# Substitutions in a minibinder against an ArsR family transcriptional regulator

The target is an ArsR family transcriptional regulator from Desulfovibrionales.

Target sequence: MKTKPLKTRIVEVFKNGELLNARAIHEIVMYDYPSENYCCIKTIEDHLKSLKAVGILNEEGSYIDDDGKLVSTYRISEYGLDKLHKAS

Starting binder sequence: SREEELAEIARRILKKYAGQIWEALDAGGDTAPLEKVIEKMMNAFVAEATAKFPEVSEEEAILAFADLYTNKAVYASDPELAEIWKRLQQ

Co-folded model of the target and the binder:
Amino acid sequence: MKTKPLKTRIVEVFKNGELLNARAIHEIVMYDYPSENYCCIKTIEDHLKSLKAVGILNEEGSYIDDDGKLVSTYRISEYGLDKLHKAS
Amino acid sequence: SREEELAEIARRILKKYAGQIWEALDAGGDTAPLEKVIEKMMNAFVAEATAKFPEVSEEEAILAFADLYTNKAVYASDPELAEIWKRLQQ
Repeated sequence: MKTKPLKTRIVEVFKNGELLNARAIHEIVMYDYPSENYCCIKTIEDHLKSLKAVGILNEEGSYIDDDGKLVSTYRISEYGLDKLHKAS
Repeated sequence: SREEELAEIARRILKKYAGQIWEALDAGGDTAPLEKVIEKMMNAFVAEATAKFPEVSEEEAILAFADLYTNKAVYASDPELAEIWKRLQQ
């Protein structure tokens, strides 16, 4: 069984329309990606920002976590669903 | 390499749409114009990448453009693109 690329897995998690942040994504996928350097919260945040920048994800909220860090929260956009599902 | 060729495709598309990017950025406050330009660039990239590399799926091309669009190195070697990058970070 092959492990798919992390970004592909991240998009797959979002296809249900859930509102998620990088920590939530990490907790869902971390056991499938044994390398912490590859699958870390920083890398996941970069992927989320990248997907938001091209319109696949919408940033639908943010909050300040216990460490004082701004946490952005995302959901797949209508454009992203159409693009990635090929509008069956 | 395929990675390098995909980056060149992205760079070429960014340069092609540079004028539209600047116009959208000058619109101020309203993100809809820039979003439309990005969609055009995404469509052009996916079409060109999948035509050049039949093994690259549409989903793979979409995700590759997301990476390349937000990769500073794609912009850094071209003065016009470097200025666009600075503006996009604001």

All structures and binding effects described here are computed predictions, not measurements.

## Round 1: A66L

Binder Ala66, in helix 3, rests against target Val54 and makes a backbone hydrogen bond to target Ser50. With leucine there, the design ranks far worse than the start. The variant cannot be placed reliably on the target, probably because this close approach leaves no room for a bulky side chain.

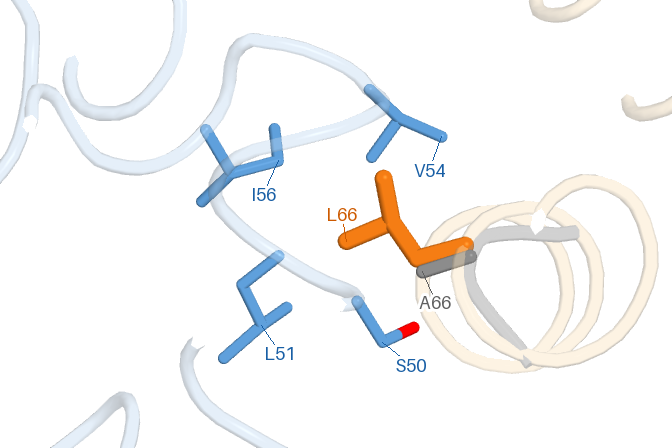
A66L laid onto the earlier pose near target Ser50, Leu51, Val54 and Ile56, with the old side chain gray, the new one orange and target residues blue. The close-ups each come from a single predicted structure, whose polar contacts are dashed; the discussion ignores those that don't recur across predictions.

## Round 2: A66T

Threonine adds a hydroxyl and a methyl to the same alanine, beside target Ser50 and Val54. Predicted binding is weaker than for the start. Thr66 touches both residues and hydrogen bonds to target Lys7, but the backbone bond is gone. Binder Tyr69 loses target Ala53 and binder Thr70 loses Ser50, while binder Glu35 picks up target Lys52 and Ala53. The binder seems to shift to fit the larger residue.

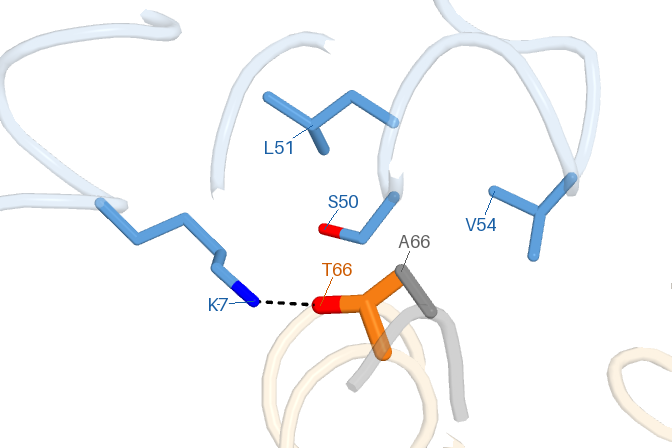
A66T with target Lys7, Ser50, Leu51 and Val54.

## Round 3: E58M

Binder Glu58, in helix 3, has no lasting contact with the target. Replacing it with methionine leaves the ranking about the same, so the start remains the running best. Met58 reaches target Ala87, but that small nonpolar contact apparently adds little.

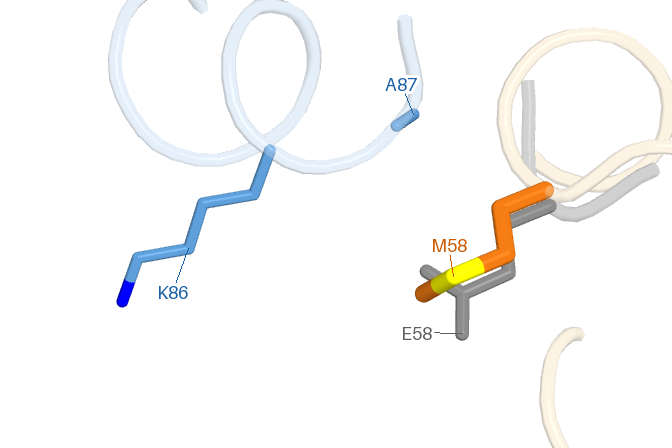
E58M beside target Lys86 and Ala87.

## Round 4: A66V

Valine puts a branched, nonpolar group where binder Ala66 meets target Ser50 and Val54. The result is a far poorer predicted binder, with no dependable bound arrangement. Valine is about the size of threonine, so it may cause similar crowding without a hydroxyl to offset some of the cost.

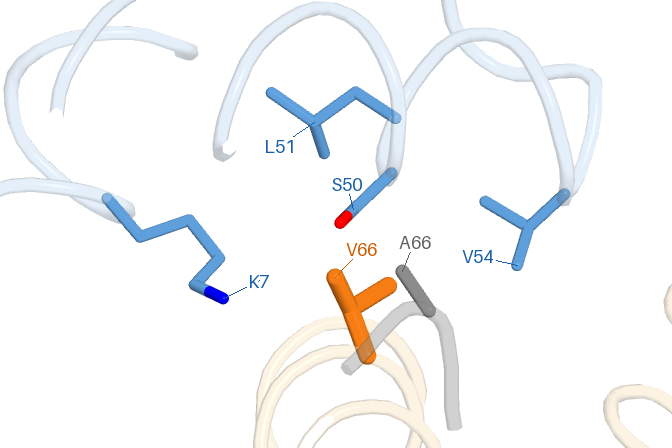
A66V among target Lys7, Ser50, Leu51 and Val54.

## Round 5: A66R

Long, positively charged arginine replaces the binder alanine lying against target Ser50 and Val54. The modelled interaction gets much weaker. No convincing complex emerges, which suggests that flexibility does not make up for bulk here.

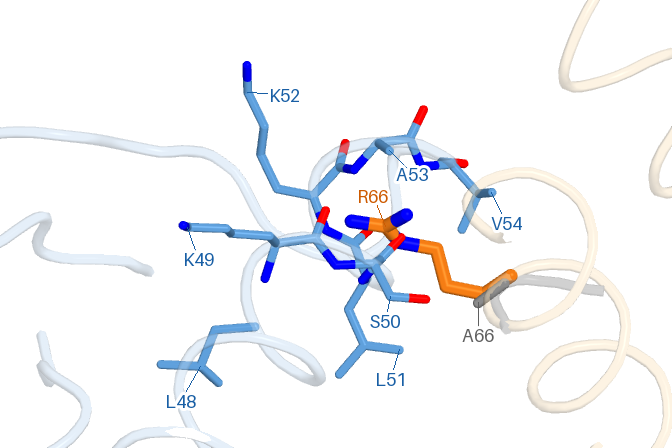
A66R laid onto the earlier pose, along target residues Leu48 through Val54.

## Round 6: D67A

Binder Asp67, in helix 3, forms a salt bridge with target Lys7, and alanine removes its carboxylate. This variant ranks far worse than the start. Its position on the target becomes uncertain, so the charge pair is probably an important anchor.

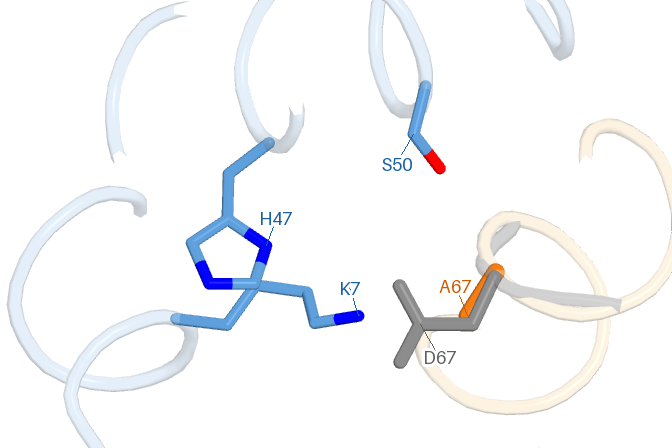
D67A laid onto the earlier pose near target Lys7, His47 and Ser50.

## Round 7: E58K

Lysine reverses the charge of binder Glu58, which has no steady partner on the target. Predicted binding is stronger, and E58K joins the running best. Lys58 lies against target Ala87, but methionine makes that contact without benefit, so the contact alone does not explain the gain. The changed charge may contribute, although no new salt bridge appears.

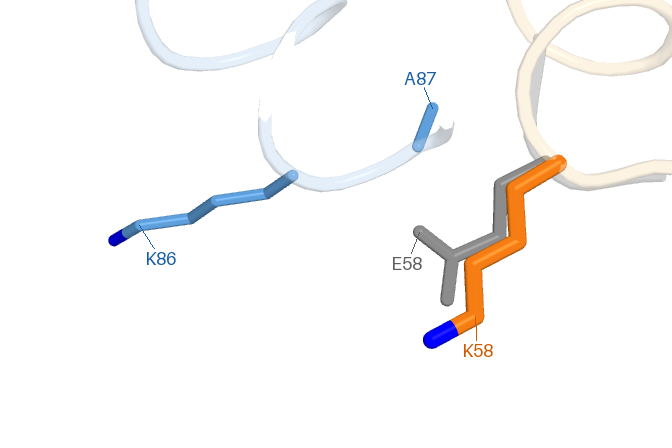
E58K beside target Lys86 and Ala87.

## Round 8: I62A

In the running best, binder Ile62 in helix 3 nestles against target Lys83 and Leu84. Trimming it to alanine makes the modelled interaction weaker. Ala62 keeps only Lys83, binder Lys58 loses target Ala87, and binder Asp67 loses a backbone hydrogen bond to target Ser50. Isoleucine's bulk likely both buries nonpolar surface and helps seat the helix.

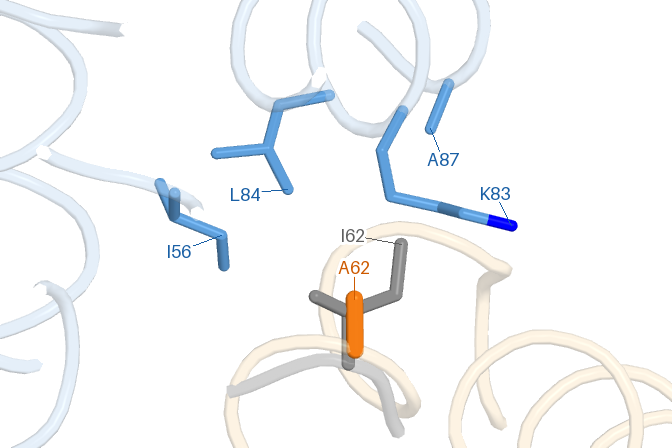
I62A with target Ile56, Lys83, Leu84 and Ala87.

## Round 9: E35Y

Binder Glu35, in helix 2, makes no consistent target contact in the running best. With tyrosine in its place the design ranks better, and E35Y/E58K is carried forward.

Tyr35 covers target Val54 and Gly55 and hydrogen bonds to the backbone of target Lys52. Glycine leaves the neighboring backbone accessible, which plausibly suits a flat ring tipped with a hydroxyl. The gain comes despite the loss of binder Glu59's salt bridge to target Lys15 and binder Asp67's backbone bond to target Ser50.

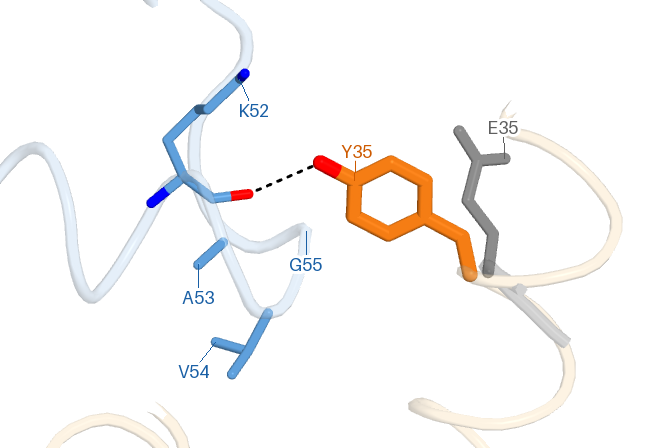
E35Y with target Lys52, Ala53, Val54 and Gly55.

## Round 10: E59L

Binder Glu59, in helix 3, now only grazes target Thr8, Val11, Lys15, Leu84 and Ala87. Leucine leaves predicted binding essentially unchanged and is not kept. Leu59 just brushes Thr8, Leu84 and Ala87, while binder Ile62 loses its contact with Leu84. The leucine probably sits too loosely to bury much surface.

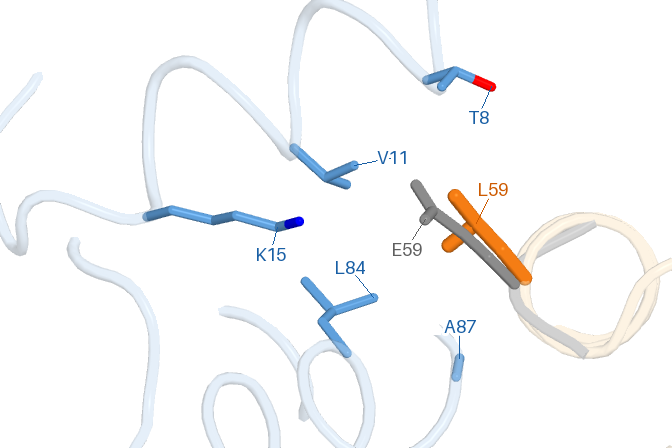
E59L with target Thr8, Val11, Lys15, Leu84 and Ala87.

## Round 11: L63A

Binder Leu63, in helix 3, presses against target Lys7 and Thr8. Shortening it to alanine gives a far poorer predicted binder, without a trustworthy placement on the target. Leucine likely supplies important nonpolar packing, and it may also steady Lys7 for the salt bridge with binder Asp67.

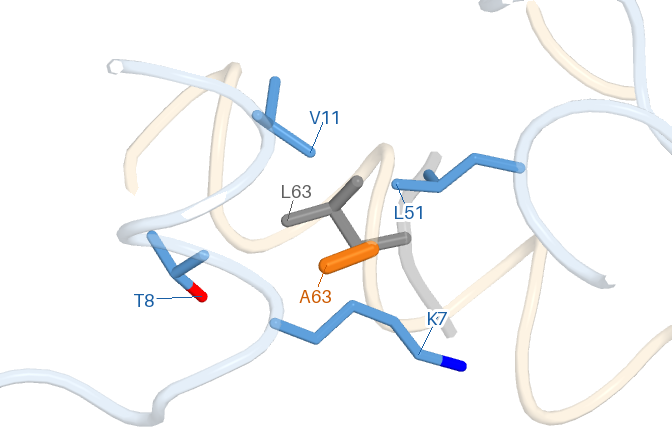
L63A with target Lys7, Thr8, Val11 and Leu51.

## Round 12: A66L

Leucine is tried again, now in the E35Y/E58K background, where binder Ala66 still contacts target Ser50 and Val54. Predicted binding is much weaker than for the running best, and again no reliable complex results. The gains elsewhere evidently cannot offset the presumed crowding.

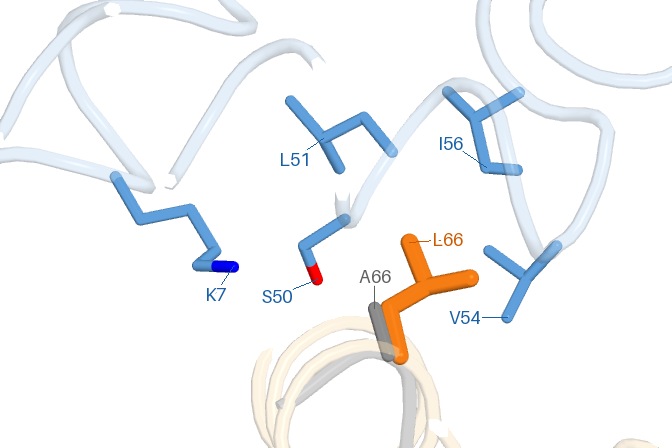
A66L laid onto the earlier pose near target Lys7, Ser50, Leu51, Val54 and Ile56.

## Round 13: T70S

Binder Thr70, in helix 3, touches target Ser50 and hydrogen bonds to it. Serine, which keeps the hydroxyl but lacks the methyl, ranks about level with the running best, so threonine stays. Ser70 still touches Ser50, but neither it nor the backbone of binder Ala66 bonds to that residue. These two hydrogen bonds therefore seem to contribute little.

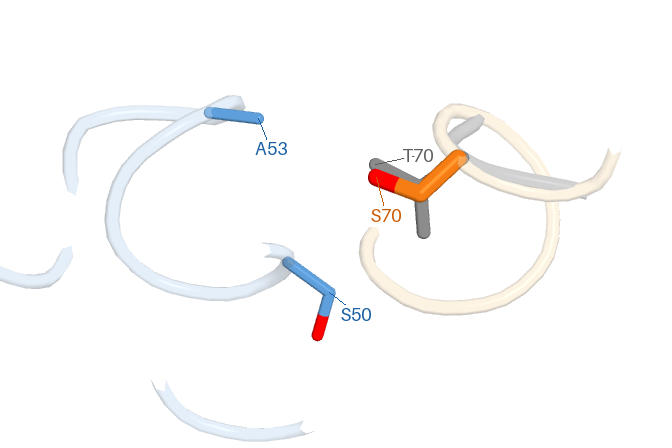
T70S beside target Ser50 and Ala53.

## Round 14: K58I

Isoleucine puts a branched, uncharged side chain where binder Lys58 meets target Ala87. The modelled interaction gets weaker. Ile58 keeps the Ala87 contact, another sign that touching this residue is not enough. Lysine's charge or its greater compatibility with a helix may be the difference.

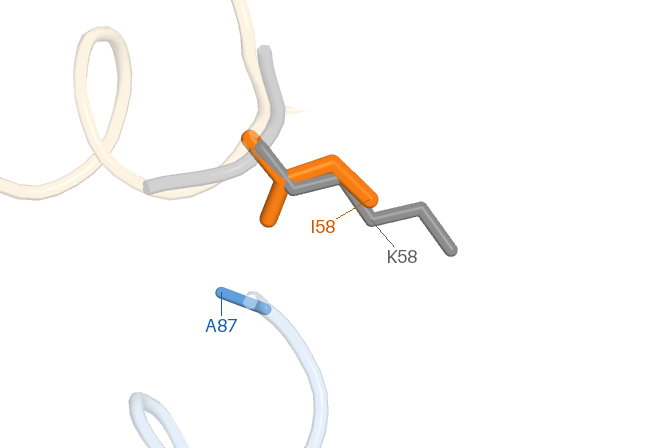
K58I next to target Ala87.

## Round 15: K58R

Arginine retains the positive charge of binder Lys58, which lies against target Ala87, but ends in a broader group. The design ranks worse, and lysine stays. Arg58 finds no stable contact, and binder Leu63 loses target Thr8. Charge alone seems insufficient too, so lysine may be favored for combining it with a suitable shape.

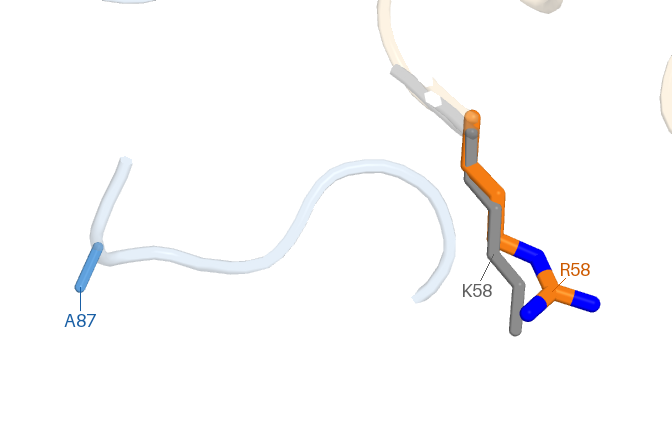
K58R next to target Ala87.

## Round 16: A66N

Asparagine brings a polar amide to the spot where binder Ala66 meets target Ser50 and Val54. It ranks far worse than the running best, with no well-defined binding position. Since polar, charged and nonpolar replacements all lose ground here, size is the likeliest shared cause.

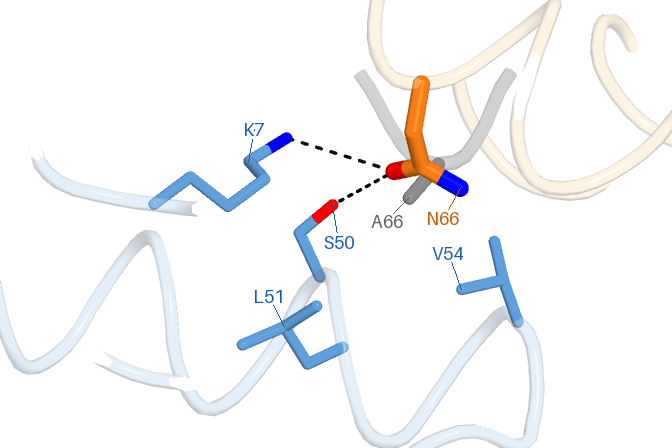
A66N among target Lys7, Ser50, Leu51 and Val54.

## Round 17: E39D

Binder Glu39, in helix 2, leans on target Tyr79, and aspartate carries the same charge on a chain one carbon shorter. The modelled interaction gets stronger, and the substitution is kept.

Asp39 still touches Tyr79, now hydrogen bonds to it, and forms a salt bridge with target Lys83. Binder Asp67 also regains its backbone bond to target Ser50. The shorter chain probably holds the carboxylate at a better distance from both Tyr79 and Lys83.

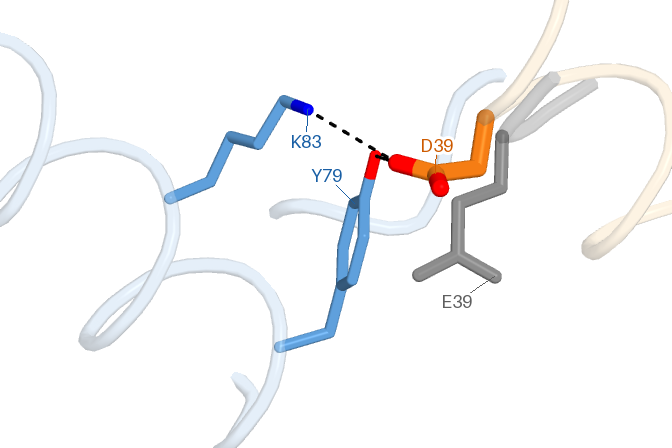
E39D with target Tyr79 and Lys83.

## The overall best design

The top-ranked variant is E35Y/E39D/E58K. It is a far better predicted binder than the start, and its interface is modelled with confidence.

Its sequence: SREEELAEIARRILKKYAGQIWEALDAGGDTAPLYKVIDKMMNAFVAEATAKFPEVSKEEAILAFADLYTNKAVYASDPELAEIWKRLQQ

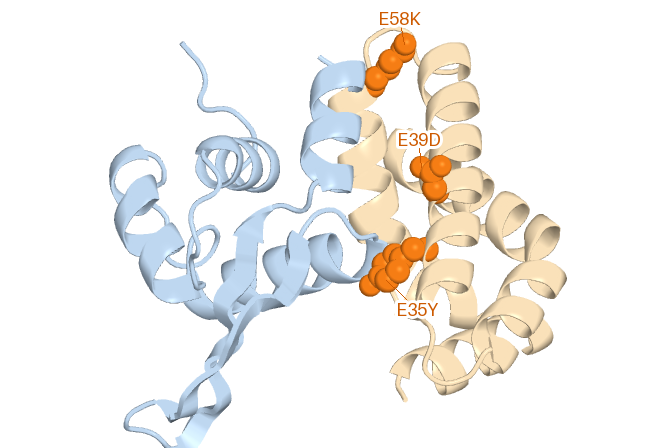
The whole final complex, with the target pale blue, the binder pale orange and the E35Y/E39D/E58K side chains as orange spheres.

## What this target wants from a binder

The predictions favor a close fit along binder helix 3: a small alanine at 66 against target Ser50 and Val54, leucine at 63 against target Lys7 and Thr8, and aspartate at 67 to pair with Lys7. Isoleucine at 62 adds useful nonpolar bulk against target Lys83 and Leu84. Binder Ile38, Met42, Phe65 and Tyr69 surround target Val54, and binder Asn43 hydrogen bonds to target Lys83, though none of these is tested by substitution.

Around that core, the predictions favor tyrosine at binder position 35 over target Val54 and Gly55, and aspartate at 39 to engage target Tyr79 and Lys83. Lysine ranks best of the residues tried at 58, for reasons the contacts leave unclear. Binder positions 59 and 70 tolerate leucine and serine, respectively, without gain.

The changes to avoid are enlarging binder Ala66, cutting Ile62, Leu63 or Asp67 back to alanine, and exchanging Lys58 for isoleucine or arginine. Even residues of the same charge rank differently at 39 and 58, so reach and shape deserve as much attention as charge.